# A nanobody against a Paenibacillus DUF4157 domain

A tryptophan on a β-strand marks this site on the DUF4157 domain-containing protein from Paenibacillus, with loops and helices supplying the surrounding surface. The binder is a nanobody (VHH). Every structure and every effect on binding described here comes from computation, and none is measured.

Target sequence: MQLREVKRLAEQAGVGLDGVKIKIIRDPEMLDVPFAGWANPNGKEIQLYPNAFINEEQLIKTLAHERTHIFQVRIYGHAADDSMLRLFEDGAYGIEDTFWDYFKKKGN

Starting nanobody: QVQLVESGGGLVQPRGSLRLSCAASGFTSTDAIVSWYRQAPGKEREMVSTITGSRGTTNYSDSVKGRFTISRDNAKNTVYLHMNSLKPEDTAVYYCNAKYRFIEPWGQGTQVTVSS

This is the structural model for those sequences.
Amino acid sequence: MQLREVKRLAEQAGVGLDGVKIKIIRDPEMLDVPFAGWANPNGKEIQLYPNAFINEEQLIKTLAHERTHIFQVRIYGHAADDSMLRLFEDGAYGIEDTFWDYFKKKGN
Amino acid sequence: QVQLVESGGGLVQPRGSLRLSCAASGFTSTDAIVSWYRQAPGKEREMVSTITGSRGTTNYSDSVKGRFTISRDNAKNTVYLHMNSLKPEDTAVYYCNAKYRFIEPWGQGTQVTVSS
């Protein structure tokens, strides 16, 4: 999938990417990576791994999830302990359905 | 707390061998992309090797392919870099790093010096 299309889908889902670089990891051996996306703690980059592209739902949820991590690191800094790591992950998982439902409403 | 600690660096003669260790704590190394990087004086930090996933998928830079092997002991939550056929060009500080969720911990580095 081309970067331009990823950005188009993010816009349709209401996922803002201003000031955020998207890096697509295309190596098929990276399917073994145990996550679909990674938010750089510098607050300026999201990496999308092959598991993000299994289907449209997975891609939208991954974009929303990692963008939430960008918000969290910009506002709160990186997590100081395991309870903050868990809280931030729960928050990022907690918004996924909202963004997917919005994307579906837009006729996608 | 999330931490990576490198060990095993030292002085070695050309064509010698060393094993570096990266002990992870505060997270399970199989949940991350764990990588070795190195930085020689006056040079940029460069990727050496990566291990990821439950199957332990590995990748190597061209400069070390065939000479270095990355491996993982899940019981010890430790990643190793086995360095063989060492050359003076391999002299550097070696760093362990992980990509885990939304953080990127780094170790303190361990010096490898290959004397001529």

Numbering runs sequentially along each chain and follows no antibody scheme. The tryptophan is target W38. In the binder's CDR3, K99 and E104 rest against it, while R101 and I103 form backbone hydrogen bonds with it. Binder F102 sits among target H69, A79, L85 and F88. Elsewhere, I33 in CDR1 covers target V33, F35 and Y49, and R55 and T57 in CDR2 hydrogen-bond to target D32.

Each trial modifies the reference, meaning the best design so far, and is compared with it.

## CDR1 and CDR2 around target D32 to F35

Trial 1 makes the substitutions D31Y and G53S and ranks worse than the starting design. In CDR1, Y31 settles against target P34, which the aspartate only grazed, and in CDR2, S53 adds a hydrogen bond to target D32. Binder R101 moves its backbone bond from target W38 to A39, and further bonds appear elsewhere. These apparent gains leave the outcome unexplained.

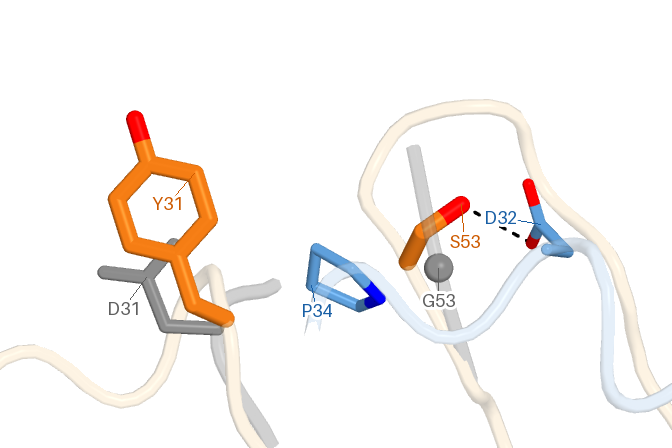
Binder substitutions G53S and D31Y near target D32 and P34, with old side chains in gray, new ones in orange and target residues in blue. Here and below, any dashes link polar atoms that lie close in one sampled model; a bond that most other predictions lack is treated as absent in the text.

Trial 2, S54Y with K99M, is predicted to impair binding. Binder position 54 remains at the fringe of target D32, so the ring adds little contact. In CDR3, M99 still lies against target W38 but lacks the amine that bonded to target Q47. Either substitution could carry the cost.

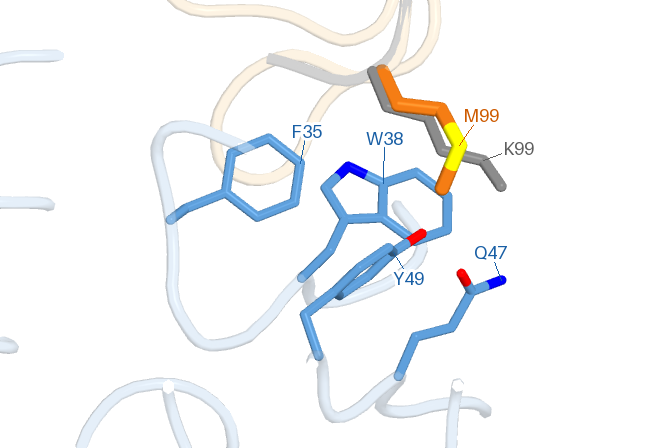
Binder K99M beside target F35, W38, Q47 and Y49.

Trial 3 combines D31I and G56H, and predicted affinity is far lower. The original residues only skim the target, D31 at target P34 and F35, and G56 at target D32. The variant cannot be placed reliably on the site, so there are no new contacts to interpret.

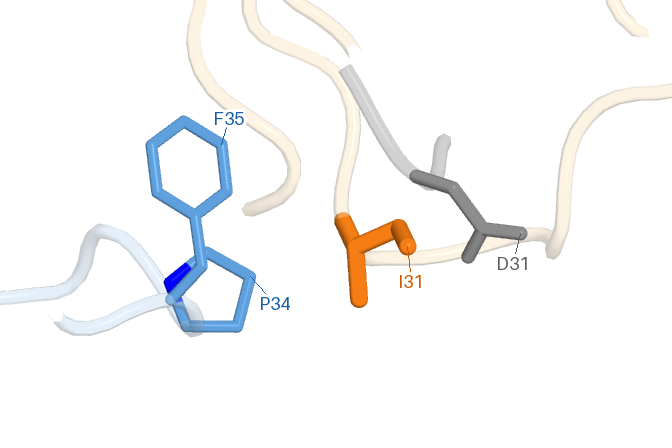
Binder D31I with target P34 and F35.

In trial 4, A32F with I33M is computed to be strongly unfavorable. Binder A32 lies at the margin of target P34 and F35, while I33 fits against target V33, F35 and Y49. No dependable binding geometry emerges for the variant. A bulky ring beside an altered packing residue might disturb CDR1, but that is conjecture.

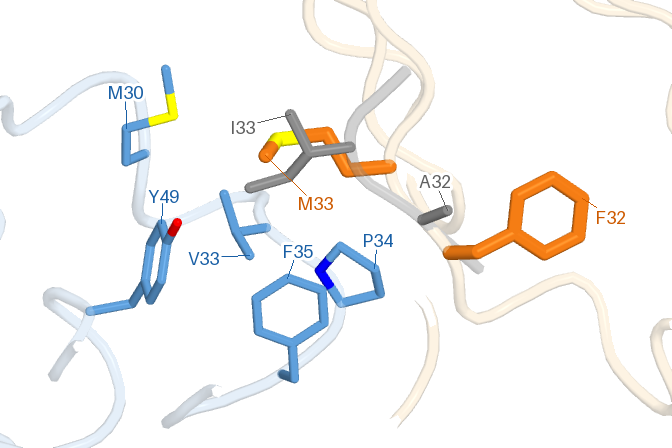
Binder I33M and A32F with target M30, V33, P34, F35 and Y49.

## CDR3 along the W38 strand, CDR2 at D32

Trial 5 introduces K99L and R101Q, and predicted affinity is essentially unchanged. L99 keeps the contact with target W38 and gives up the hydrogen bond to Q47. Q101 reproduces the arginine's backbone bond to target W38 and its packing against E89, and binder G56 gains a backbone bond to target D32. Neither positive charge appears essential, although opposing effects could cancel. The starting design remains the reference.

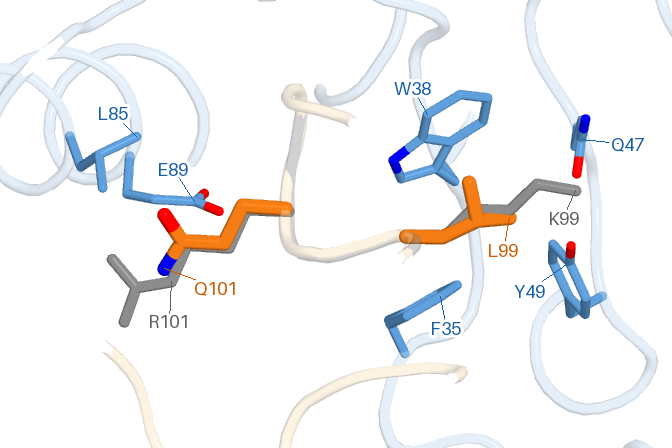
Binder R101Q and K99L among target W38, Q47, Y49, L85 and E89.

Trial 6, T57R with E104L, ranks far worse. Binder T57 holds target D32 through both backbone and side-chain hydrogen bonds, whereas R57 lies against E29 and D32 without either bond. L104 retains the glutamate's contacts with target W38 and P41, but neighboring I103 loses target L85. The missing bonds are a plausible cause, suggesting that a short hydroxyl side chain suits this aspartate better than a long cation.

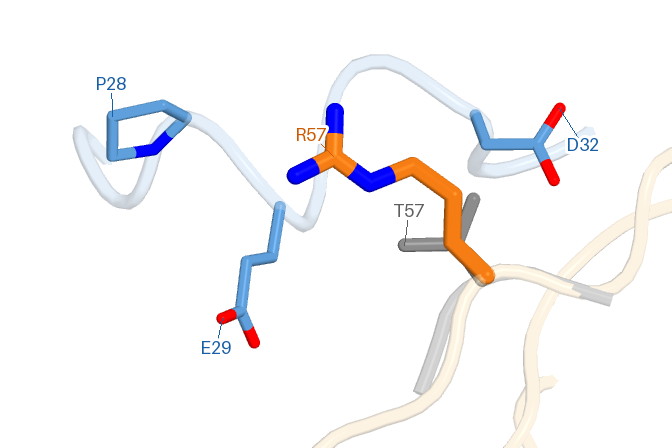
Binder T57R near target P28, E29 and D32.

Trial 7 pairs T52V with R101F and is computed to be unfavorable. V52 extends the threonine's contact with target V33 to M30 and D32, and F101 adds target L85 to the arginine's contacts. Around target D32, binder R55 trades packing for a salt bridge and T57 loses its backbone bond. The extra nonpolar contact may not repay that rearrangement.

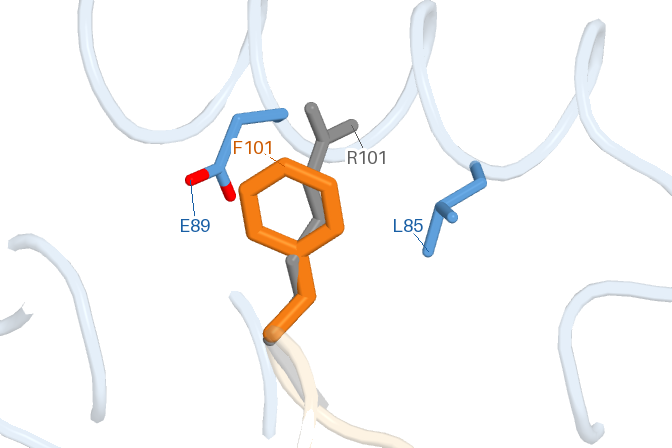
Binder R101F beside target L85 and E89.

## The pocket at target H69, L85 and F88, and the CDR1 flank

With Y100L and F102I in trial 8, predicted affinity is lower. I102 keeps target H69, L85 and F88 but no longer reaches A79. L100 makes a backbone bond to target W38, which the tyrosine hardly touched, while binder I103 loses its own and R101 gains bonds to target A39 and H65. CDR3 seems to shift along the strand, and either substitution could be responsible.

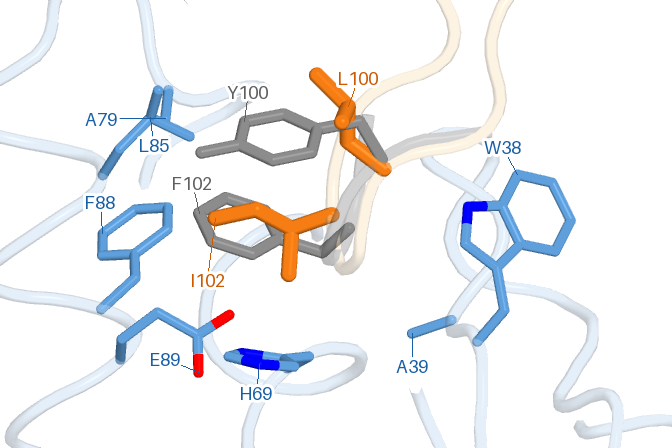
Binder F102I and Y100L among target W38, H69, A79, L85 and F88.

Trial 9, G56N with F102N, is predicted to impair binding. Binder position 56 stays marginal to target D32. Of the phenylalanine's partners, N102 retains only target H69, losing A79, L85 and F88. A short polar amide is probably a poor filling for this largely nonpolar pocket.

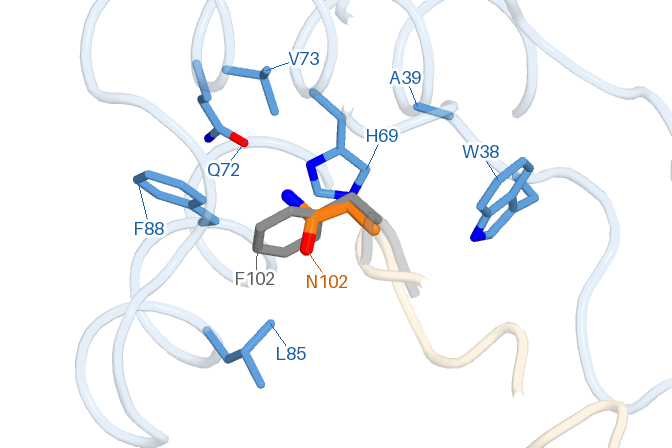
Binder F102N with target H69, V73, L85 and F88.

Trial 10 tests D31Y with I103W, and the pair ranks worse. Here Y31 only brushes target P34 and F35. W103 preserves the backbone bond to target W38 and the contact with L85, and it spreads onto A79 and A80. Binder F102 also reaches target V73. The broader contact does not account for the result.

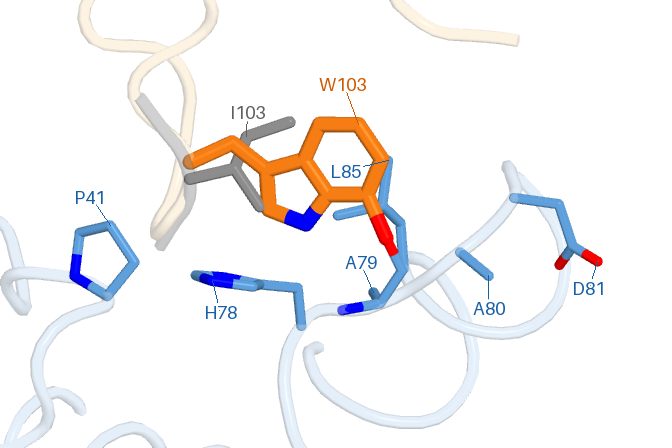
Binder I103W near target P41, A79, A80 and L85.

In trial 11, T30I with I33M is computed to be unfavorable. Binder position 30 remains peripheral to target P34. M33 keeps target F35 and Y49 but exchanges V33 for M30. Binder T57 also loses its backbone bond to target D32, and K99 its bond to target Q47. Branched isoleucine may seat this part of the interface better than flexible methionine, which would also fit trial 4.

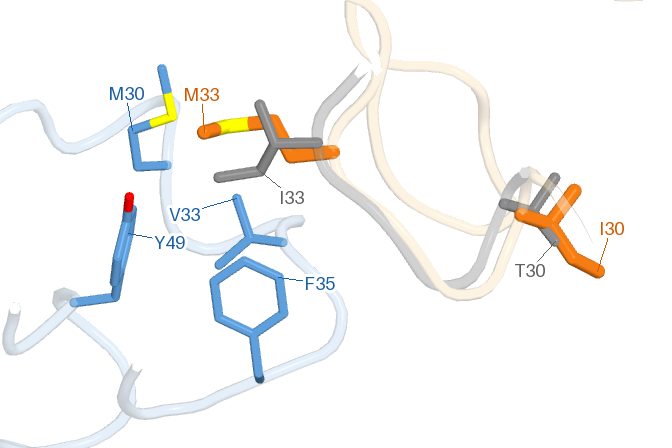
Binder I33M and T30I with target M30, V33, F35 and Y49.

Trial 12 combines A32S and F102M and is predicted to improve binding. S32, like the alanine, scarcely meets target P34 and F35. M102 holds target H69, L85 and F88 and reaches V73 in place of A79. Binder framework residue V2 now lies against target A80 and D81, with a backbone-to-backbone bond to A80, while R101 loses its backbone bond to target W38. An unbranched nonpolar chain may follow the pocket more closely, though its effect cannot be separated from the serine's. Both substitutions enter the reference.

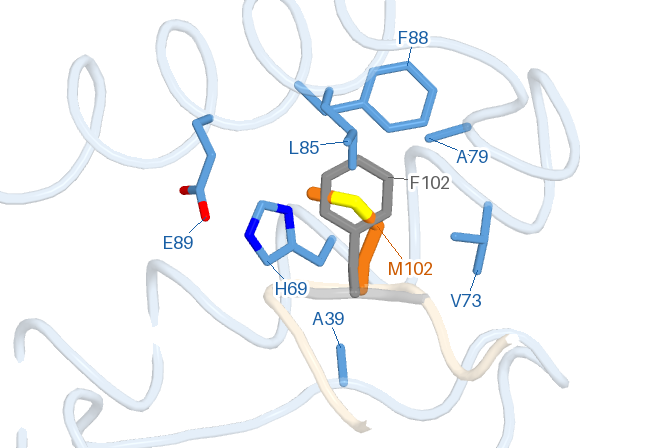
Binder F102M among target H69, V73, A79, L85 and F88.

Trial 13 applies D31F and M102Y, and predicted affinity is much lower. F31 stays at the edge of target P34 and F35. Y102 keeps the methionine's partners and adds target A79, but binder V2 loses its packing against target A80 and D81, and binder N59 its hydrogen bond to target E29. The larger, rigid ring may fit only at a cost to contacts elsewhere.

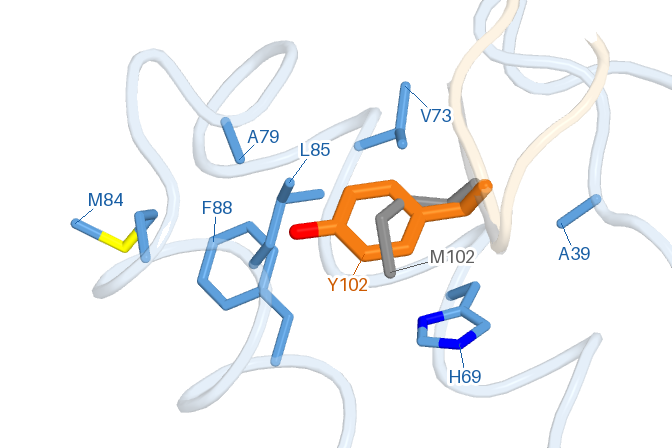
Binder M102Y among target H69, V73, A79, L85 and F88.

## The rim from target A80 to L85

Trial 14, G26A with T30K, ranks better. Before and after, these CDR1 positions make only glancing contact, 26 with target D82 and L85, and 30 with target P34. The contacts therefore offer no explanation. Alanine might restrain the loop, or lysine might complement the site's acidic residues from a distance. Both substitutions are carried forward.

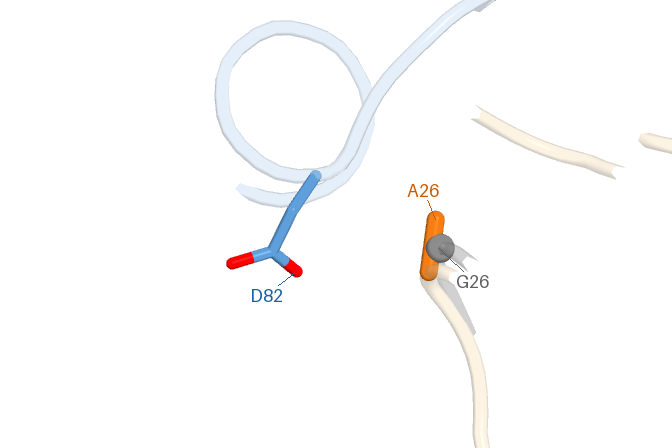
Binder G26A near target D82.

Trial 15 makes the reversion S32A together with I103F and is computed to be strongly unfavorable. Binder position 32 stays marginal. F103 keeps the isoleucine's contacts and adds target A79, while R101 regains its backbone bond to target W38. Binder V2, however, loses both its bond to target A80 and its packing against A80 and D81. A ring at 103 may be too bulky for this rim, consistent with trial 10.

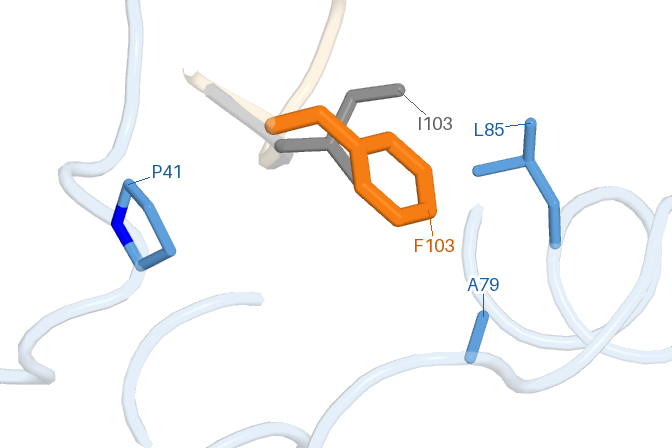
Binder I103F beside target P41, A79 and L85.

In trial 16, S54N with Y100I is predicted to impair binding severely. Binder position 54 still only skirts target D32. In the reference, Y100 leans on target L85, whereas I100 loses that contact and merely grazes W38. Binder V2 lets go of target A80, and R101 loses its backbone pairing with target A39. The tyrosine may brace CDR3, since leucine at this position also accompanies altered backbone bonding in trial 8.

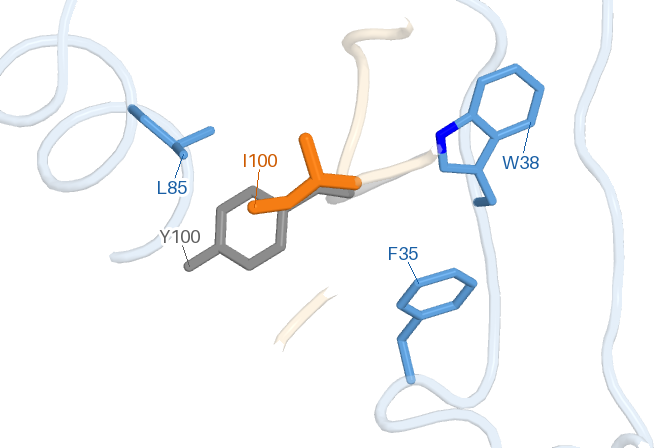
Binder Y100I with target F35, W38 and L85.

## The whole interface

The best design is the reference from trial 14, carrying G26A, T30K, A32S and F102M. It ranks better than the starting nanobody, and its interface is modelled with confidence.

Final nanobody: QVQLVESGGGLVQPRGSLRLSCAASAFTSKDSIVSWYRQAPGKEREMVSTITGSRGTTNYSDSVKGRFTISRDNAKNTVYLHMNSLKPEDTAVYYCNAKYRMIEPWGQGTQVTVSS

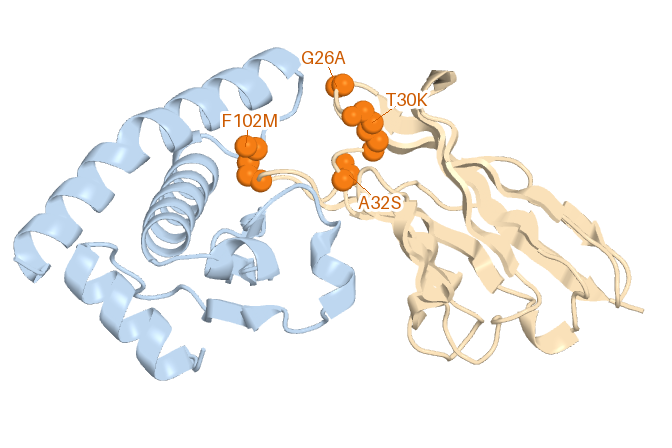
The whole final complex, with the target in pale blue, the binder in pale orange and the side chains that differ from the start as orange spheres.

Because substitutions come in pairs throughout, preferences at single positions are inferences. The predictions favor a CDR3 whose backbone bonds to the target strand, through R101 to A39 and I103 to W38, with K99 and E104 lying against the tryptophan. For the pocket of target H69, V73, L85 and F88, they favor flexible, nonpolar methionine at binder 102, with Y100 and I103 against L85 and framework V2 seated on target A80 and D81. Across the site, they favor branched I33 on target V33, F35 and Y49, along with T52 on V33, and R55 and T57 bonded to target D32.

Designs fare worse in the predictions when they carry isoleucine, asparagine or tyrosine at binder 102, an aromatic ring at 103, an aliphatic replacement at 100, methionine at 33, arginine at 57, or a large hydrophobic residue in place of D31. Added contact alone is a poor guide here, and the predictions favor side chains that fit while leaving the surrounding packing and backbone pairing in place.